The target was a bacterial DUF4258 domain-containing protein.

Target sequence: MGRIDLIKIRQLVQQGRYLIKTHARKRIAERGMRESEVIQAILRGNIIEETPDAQPFPKCLIMHFLRTDEPLYVSCASDGQMVYIITVHWYDPDKWIDPWRRRR

Starting nanobody, numbered sequentially along the chain: EVQLVESGGGLVQPGGSLRLSCAASGGTSSTNLMGWFRQAPGKEREFVAAINIGSGGSAYADSVKGRFTISADNSKNTAYLQMNSLKPEDTAVYYCAKNRGNNEIDWGQGTLVTVSS

Predicted structure:
């Protein structure tokens, strides 16, 4: 079970080796996000959750404070060759205790 | 093991100001996320502000927006909370916090802020 390597994820993303999956692309459009903000969150944010045993590939959640001081969350998986952007969302106080911790 | 040392608490009159500091040392962390939480007597600990000490991005609880400013000195692994226009409702123990990931937080020992006339 491998650890999630944010440095590698960022390298792949900077090289253009990523795919925004259909669900994430729909969320970006619905939520008024820009694709560039999602990429910025990966390049500048922090991993706040890891699921190293996720299938088919290890998965993580990256959180970044955007230009409006709003937390943005990006779920990614990687096979070491590509980064798959699975979903994106804003902070939701019904689902989060604070920007760092989910409600159980 | 991460150690967090808060300072700057005290007694202040309503409308006054205080500046809290938190220095982080030791341990290895997967995040650059530092922040402040507070706990009033008989209440749950609540989020106040957070900052990414590398990028400078920040967020605030609605109750403190416009009055509190979080900042960081990355070279010192230190976060600061400038608290202006203090109200009696801001009275609490203020805890420095550092995100450890996976719903875990490293906590400081806390510093008491009392706002009373």
């Amino acid at each position: 079970m491998g650890r999630i390597d944010l440095i590698k994820i960022r390298q792949l993303v900077q090289q253009g080796r990523y795919l925004i999956k259909t669900h994430a692309r729909k969320r970006i459009a619905e939520r008024g996000m820009r694709e560039s903000e999602v990429i910025q969150a990966i390049l500048r944010g922090n991993i706040i959750e890891e699921t190293p045993d996720a299938q088919p590939f290890p998965k993580c959640l990256i959180m970044h404070f955007l230009r409006t001081d709003e937390p943005l969350y990006v779920s990614c998986a990687s096979d070491g060759q590509m980064v798959y952007i699975i979903t994106v969302h804003w902070y939701d106080p019904d689902k989060w205790i604070d920007p760092w911790r989910r409600r159980r | 093991e991460v150690q967090l040392v808060e300072s700057g608490g005290g007694l202040v009159q309503p409308g006054g100001s205080l500046r809290l500091s938190c220095a982080a040392s030791g341990g290895t962390s997967s995040t650059n996320l530092m922040g402040w939480f507070r706990q009033a007597p008989g209440k749950e600990r609540e989020f106040v502000a957070a900052i990414n000490i590398g990028s400078g991005g920040s967020a605030y609880a609605d109750s403190v927006k416009g009055r509190f400013t979080i900042s960081a000195d990355n070279s010192k692994n230190t976060a600061y909370l400038q608290m202006n226009s203090l109200k009696p409702e801001d009275t609490a123990v203020y805890y420095c916090a550092k995100n450890r990931g996976n719903n875990e937080i490293d906590w400081g020992q806390g510093t008491l802020v009392t706002v009373s006339s």

All structures and changes in binding described here were predicted by a computational model, and none was measured.

The first mutant, Asn32Thr in the binder's CDR1, ranked worse than the starting design. Asn32 had only grazed the target's Asn46, and threonine made no steady target contact. Elsewhere, the binder's Asn103 stopped packing against the target's Arg101. A branched side chain may have shifted the loop, although such small contact changes left the cause uncertain. The starting design remained the current lead.

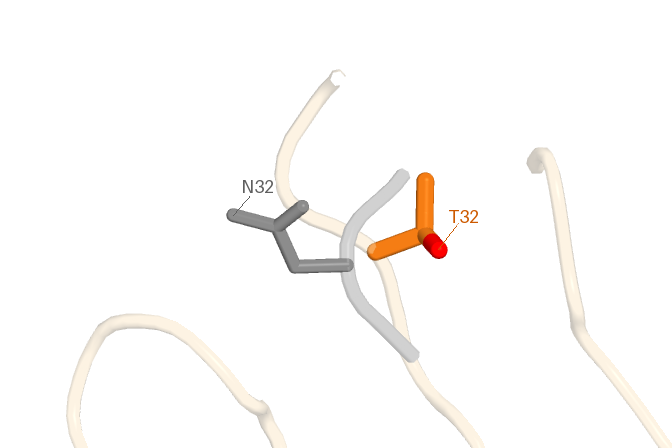
Asn32Thr with the old binder laid onto the new pose, the old side chain gray and the new one orange; target residues, blue in close-ups, are too distant to be drawn here. In every panel, a dashed line is a polar contact in that particular model; only those that persist from model to model count as bonds in the text.

Asn52Asp, in CDR2, was computed to be favorable and became the current lead. Asparagine had hydrogen-bonded to the backbone of the target's Arg44, whereas aspartate hydrogen-bonded to the target's Asn46 and packed against its Phe65. The two side chains are nearly the same size, but a carboxylate only accepts hydrogen bonds, which plausibly suited the amide of Asn46. The gain came even though the binder's Asn102 and Asn103 lost hydrogen bonds to the target backbone.

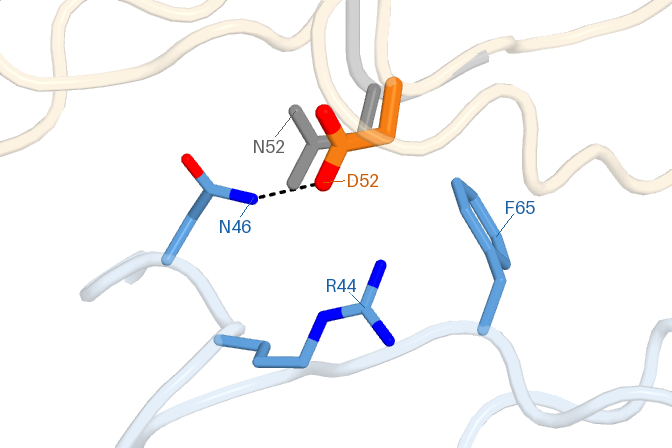
Asn52Asp with target residues Arg44, Asn46 and Phe65.

With Leu33Ile in CDR1, the design ranked lower than the current lead. Leucine had packed against the target's Asn46, Met63, Phe65 and Trp100, and isoleucine kept all of these except Met63. The two are equally large and similarly hydrophobic, so shape was the likely issue: isoleucine branches nearer the backbone and fills space differently. New contacts elsewhere, including the binder's Lys65 against the target's Asp69, did not compensate.

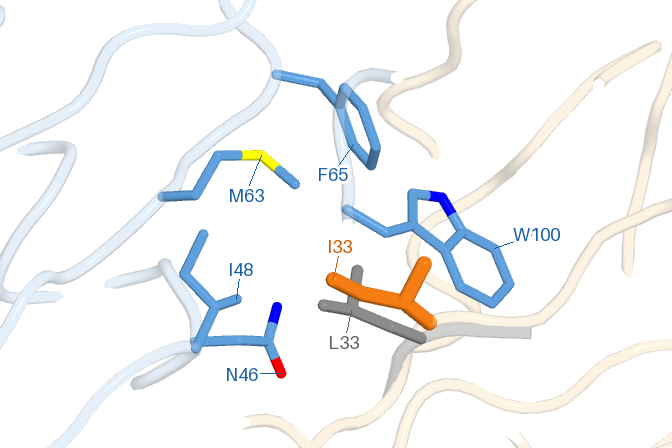
Leu33Ile with target residues Asn46, Ile48, Met63, Phe65 and Trp100.

Asn32His ranked about level with the current lead and was not kept. In the lead, the binder's residue 32 now hydrogen-bonded through its backbone to the target's Asn46, and histidine preserved that bond. A backbone contact can survive a change of side chain, although the earlier threonine result suggested that this position would not accept every shape.

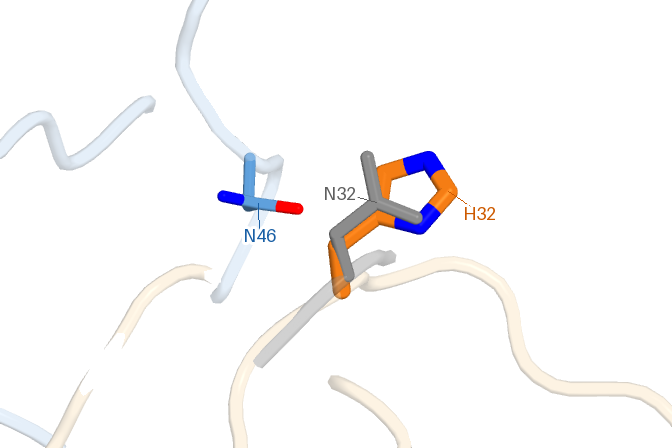
Asn32His with target residue Asn46.

The CDR3 mutation Gly101Asp was computed to be unfavorable. Glycine had lain at the edge of the target's Ile47, while aspartate only brushed its Arg3. The binder's Ser58 and Tyr60 gained hydrogen bonds to the target's Asp69, but its Leu33 lost contact with the target's Asn46, and its Asp52 with Phe65. Glycine permits backbone angles that other residues resist, so replacing it may have altered the loop and shifted the whole binder.

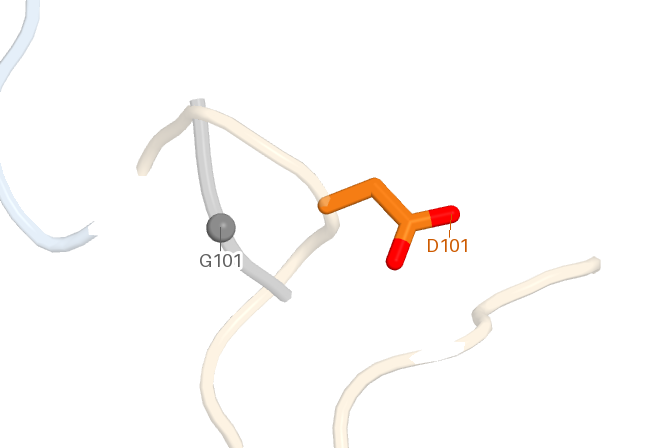
Gly101Asp with the old binder laid onto the new pose and no target residue near enough to be drawn.

Ser55Thr, in CDR2, ranked higher and was carried forward alongside Asp52. Serine and threonine both made only glancing contact with the target's Arg44. The one new interaction was far away, a hydrogen bond from the binder's Asn102 to the target's Glu50. Threonine's extra methyl group might have steadied the loop, but the contacts did not clearly explain the improvement.

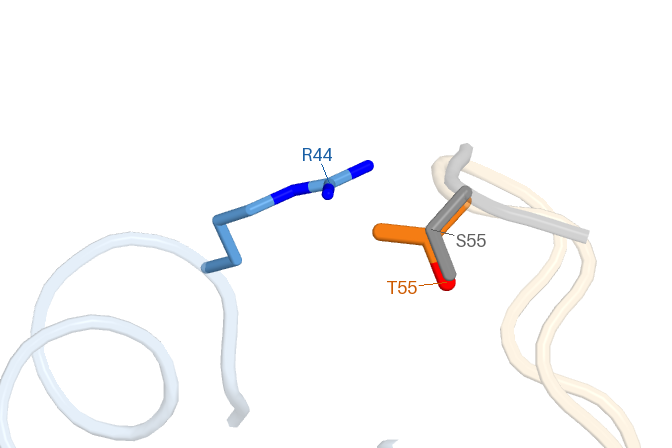
Ser55Thr with target residue Arg44.

Lys98Gly, in CDR3, left the ranking essentially unchanged, and the current lead stood. Lysine had scarcely reached the target's Trp100, and the same was true of glycine. The binder's Asn102 lost its packing on the target's Glu50, and its Asn103 lost a backbone hydrogen bond to the target's Ile48, without evident cost. The long, charged side chain apparently contributed little to this interface.

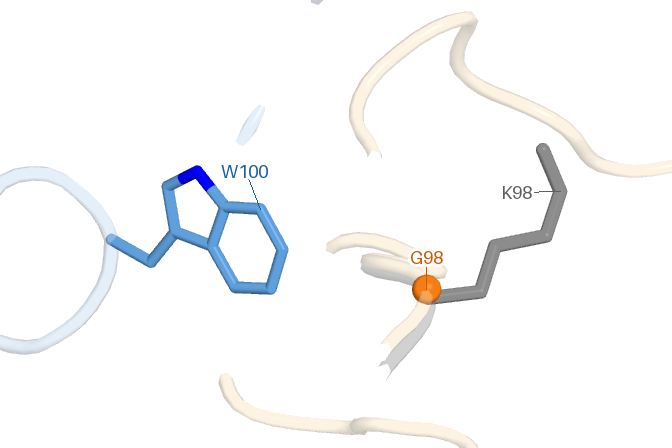
Lys98Gly with target residue Trp100.

The CDR3 mutation Asn103Glu was computed to be roughly neutral and was not adopted. Asparagine had made a backbone-to-backbone hydrogen bond with the target's Ile48. Glutamate instead packed on the target's Arg101, hydrogen-bonded to the backbone of its Arg102 and formed a salt bridge with its Arg104. However, it also sat near the target's like-charged Glu49, and the binder's Asn102 lost side-chain contacts with the target's Glu50. Gains and losses may have cancelled, a reminder that a new salt bridge need not improve a design.

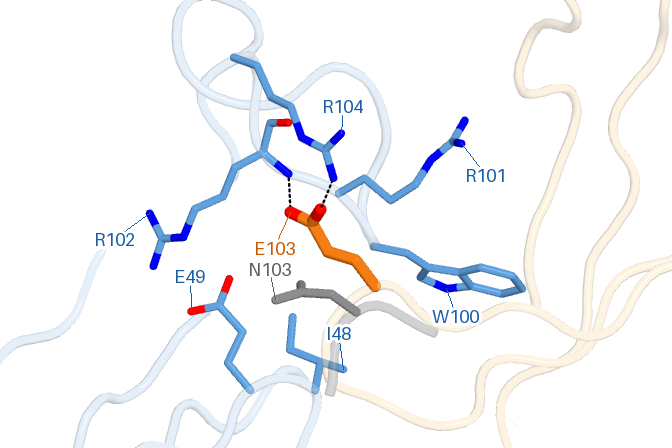
Asn103Glu with target residues Ile48, Glu49, Trp100, Arg101, Arg102 and Arg104.

Gly57Met, in CDR2, ranked worse than the current lead. Glycine had just skimmed the target's Phe65, whereas methionine packed against Phe65, Leu66 and Arg67. The added contact did not account for the drop. One possibility was that the loop needed glycine's flexibility more than it needed extra packing.

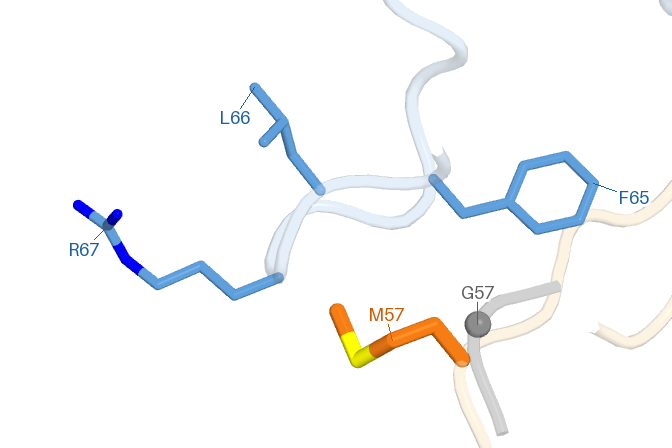
Gly57Met with target residues Phe65, Leu66 and Arg67.

A lower ranking followed Ala97Val, at the base of CDR3. Both alanine and valine packed against the target's Trp100. The binder's Phe37 gained contact with the target's Arg101, while its Asn103 lost the backbone hydrogen bond to the target's Ile48. Alanine's methyl group may already have filled the space beside the tryptophan, so that a larger, branched residue pushed its neighbors out of place.

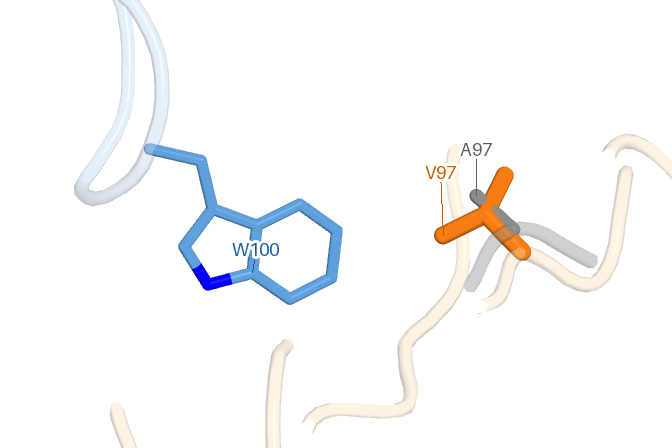
Ala97Val with target residue Trp100.

Asn99Tyr, also in CDR3, ranked better and joined Asp52 and Thr55 in the current lead. Asparagine had simply packed against the target's Trp100. Tyrosine packed against both Trp100 and the target's Ile48, and hydrogen-bonded to the backbone of each. Its ring offers a broad nonpolar face and carries a hydroxyl at the tip, a combination that seemed to suit hydrophobic side chains flanked by available backbone groups. This apparently outweighed the binder's Asn103 losing its own bond to Ile48.

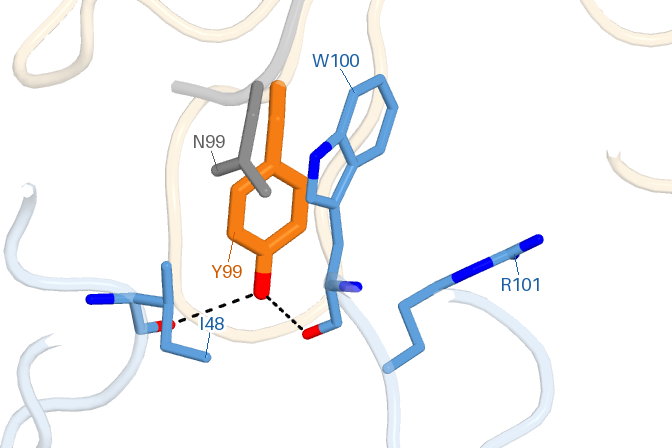
Asn99Tyr with target residues Ile48, Trp100 and Arg101.

Ile105Lys, at the far end of CDR3, was computed to be strongly unfavorable. Isoleucine had packed against the target's Trp100 and Arg101. Lysine still touched the tryptophan but brought a positive charge close to the arginine, so repulsion probably replaced useful nonpolar packing. Farther off, the binder's Thr55 lost contact with the target's Arg44, and its Asn102 lost a hydrogen bond to the target's Glu50.

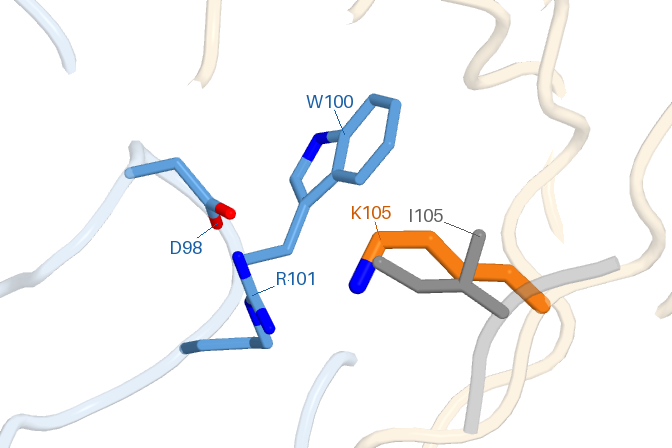
Ile105Lys with target residues Asp98, Trp100 and Arg101.

The Tyr99Asp mutant ranked far below the current lead. Aspartate still packed on the target's Trp100 but gave up tyrosine's contact with Ile48 and its hydrogen bonds to the target backbone. A new bond from the binder's Asn103 to the backbone of Trp100 did not make up for this. Aspartate was probably too short to span the site, and placing a charge against a nonpolar surface is costly in itself.

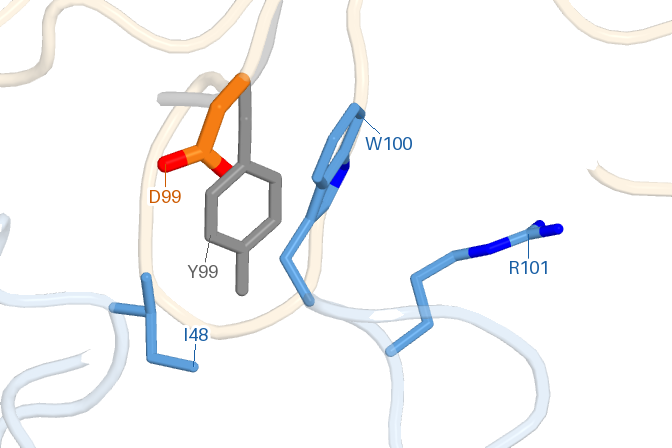
Tyr99Asp with target residues Ile48, Trp100 and Arg101.

Tyr99Ile ranked lower, so tyrosine stayed. Isoleucine packed against the target's Trp100, but it neither reached Ile48 nor kept the hydrogen bonds. The binder's Leu33 and Ala97 also lost contact with Trp100, while its Phe47 gained it. The penalty was smaller than with aspartate, which suggested that nonpolar character helped here but could not replace tyrosine's reach and hydroxyl group.

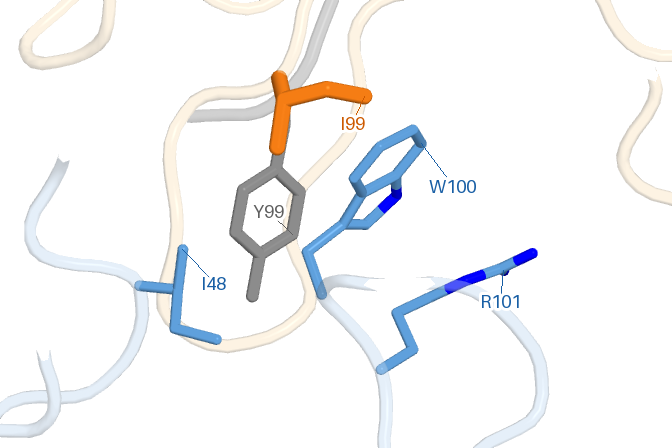
Tyr99Ile with target residues Ile48, Trp100 and Arg101.

Asn103Gly made no appreciable difference to the ranking and was set aside. By this stage the binder's Asn103 only skirted the target's Trp100, Arg101 and Arg102, and glycine was similarly remote from Ile48 and Arg101. With both glutamate and glycine tolerated, this side chain appeared dispensable. The hydrogen bond from the binder's Asn102 to the target's Glu50 again disappeared without penalty, so it was unlikely to be decisive.

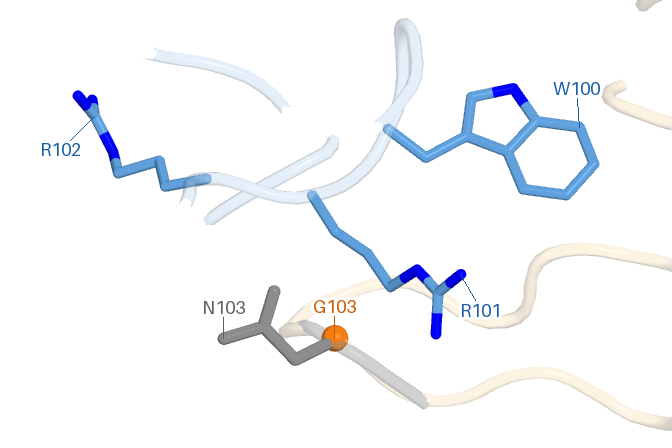
Asn103Gly with target residues Trp100, Arg101 and Arg102.

For Asp52Phe, the computed effect was heavily unfavorable. Phenylalanine packed widely, against the target's Gly45, Asn46, Met63, His64 and Phe65, but could not make aspartate's hydrogen bond to Asn46. The binder's Asn32 also lost its backbone bond to Asn46, and its Leu33 came away from the target's Asn46 and Met63. The bulky ring seemed to win its own contacts by displacing those of CDR1.

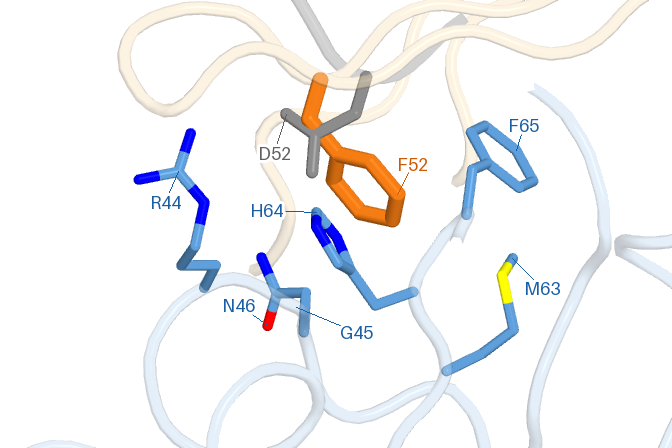
Asp52Phe with target residues Arg44, Gly45, Asn46, Met63, His64 and Phe65.

Ala50Phe, in CDR2, ranked worse than the current lead. Alanine had packed against the target's Trp100, and phenylalanine extended that contact to the target's Asp98 and Pro99. The binder's framework residues Phe37 and Phe47 already covered this stretch of loop, so another ring may have crowded it, although the contacts showed no clear cause.

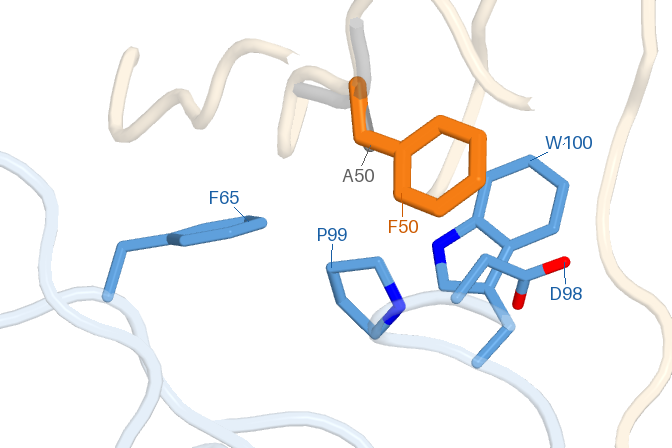
Ala50Phe with target residues Phe65, Asp98, Pro99 and Trp100.

Gly35Val, at the end of CDR1, ranked much lower. Glycine had hardly touched the target's Trp100, whereas valine packed directly against it. In exchange, the binder's Leu33 and Ala97 lost their contacts with Trp100, and its Phe37 lost the target's Asp98. Glycine's lack of a side chain had probably left room for the tryptophan to settle among these residues, and valine took that room away.

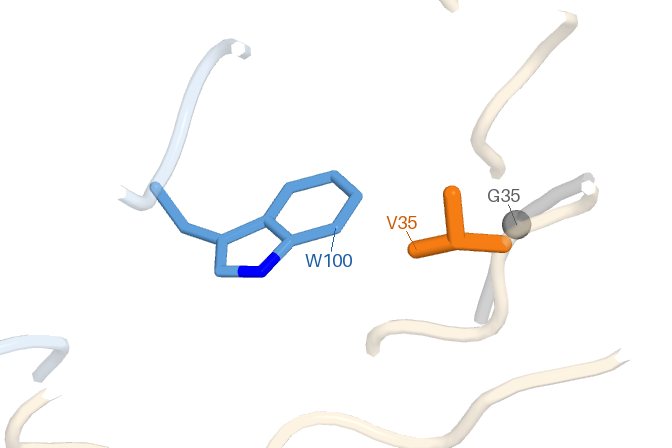
Gly35Val with target residue Trp100.

The best design overall carried Asn52Asp, Ser55Thr and Asn99Tyr. It ranked far higher than the starting nanobody, and its interface was predicted with confidence.

Final sequence: EVQLVESGGGLVQPGGSLRLSCAASGGTSSTNLMGWFRQAPGKEREFVAAIDIGTGGSAYADSVKGRFTISADNSKNTAYLQMNSLKPEDTAVYYCAKYRGNNEIDWGQGTLVTVSS

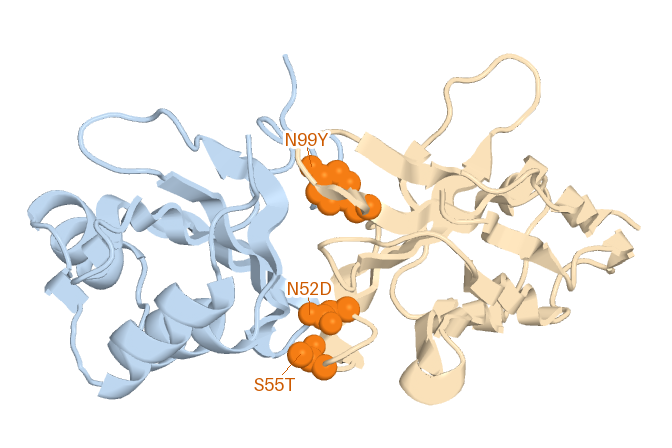
The whole final complex, with the target pale blue, the binder pale orange and the side chains that differ from the start shown as orange spheres.

Above all, the predictions favored a close-fitting, nonpolar pocket for the target's Trp100. The binder's Leu33, Phe37, Ala50, Ala97, Tyr99 and Ile105 lined it, with Phe47 covering the target's neighboring Asp98 and Pro99. Binder positions 35, 50 and 97 did best when small. Position 99 favored tyrosine, which could both pack and hydrogen-bond across the target's Ile48 and Trp100, and position 105 favored hydrophobic isoleucine over a positive charge beside the target's Arg101.

Around the target's Asn46, Met63 and Phe65, the predictions favored leucine at binder position 33, a small hydrogen-bond acceptor such as aspartate at 52, and an intact backbone bond from 32. Threonine was preferred at 55, beside the target's Arg44, for less certain reasons, while binder positions 98 and 103 tolerated the changes tried. The computed results argued against replacing the binder's glycines at 35, 57 and 101, putting charge at 99, or adding bulk merely to touch more of the target.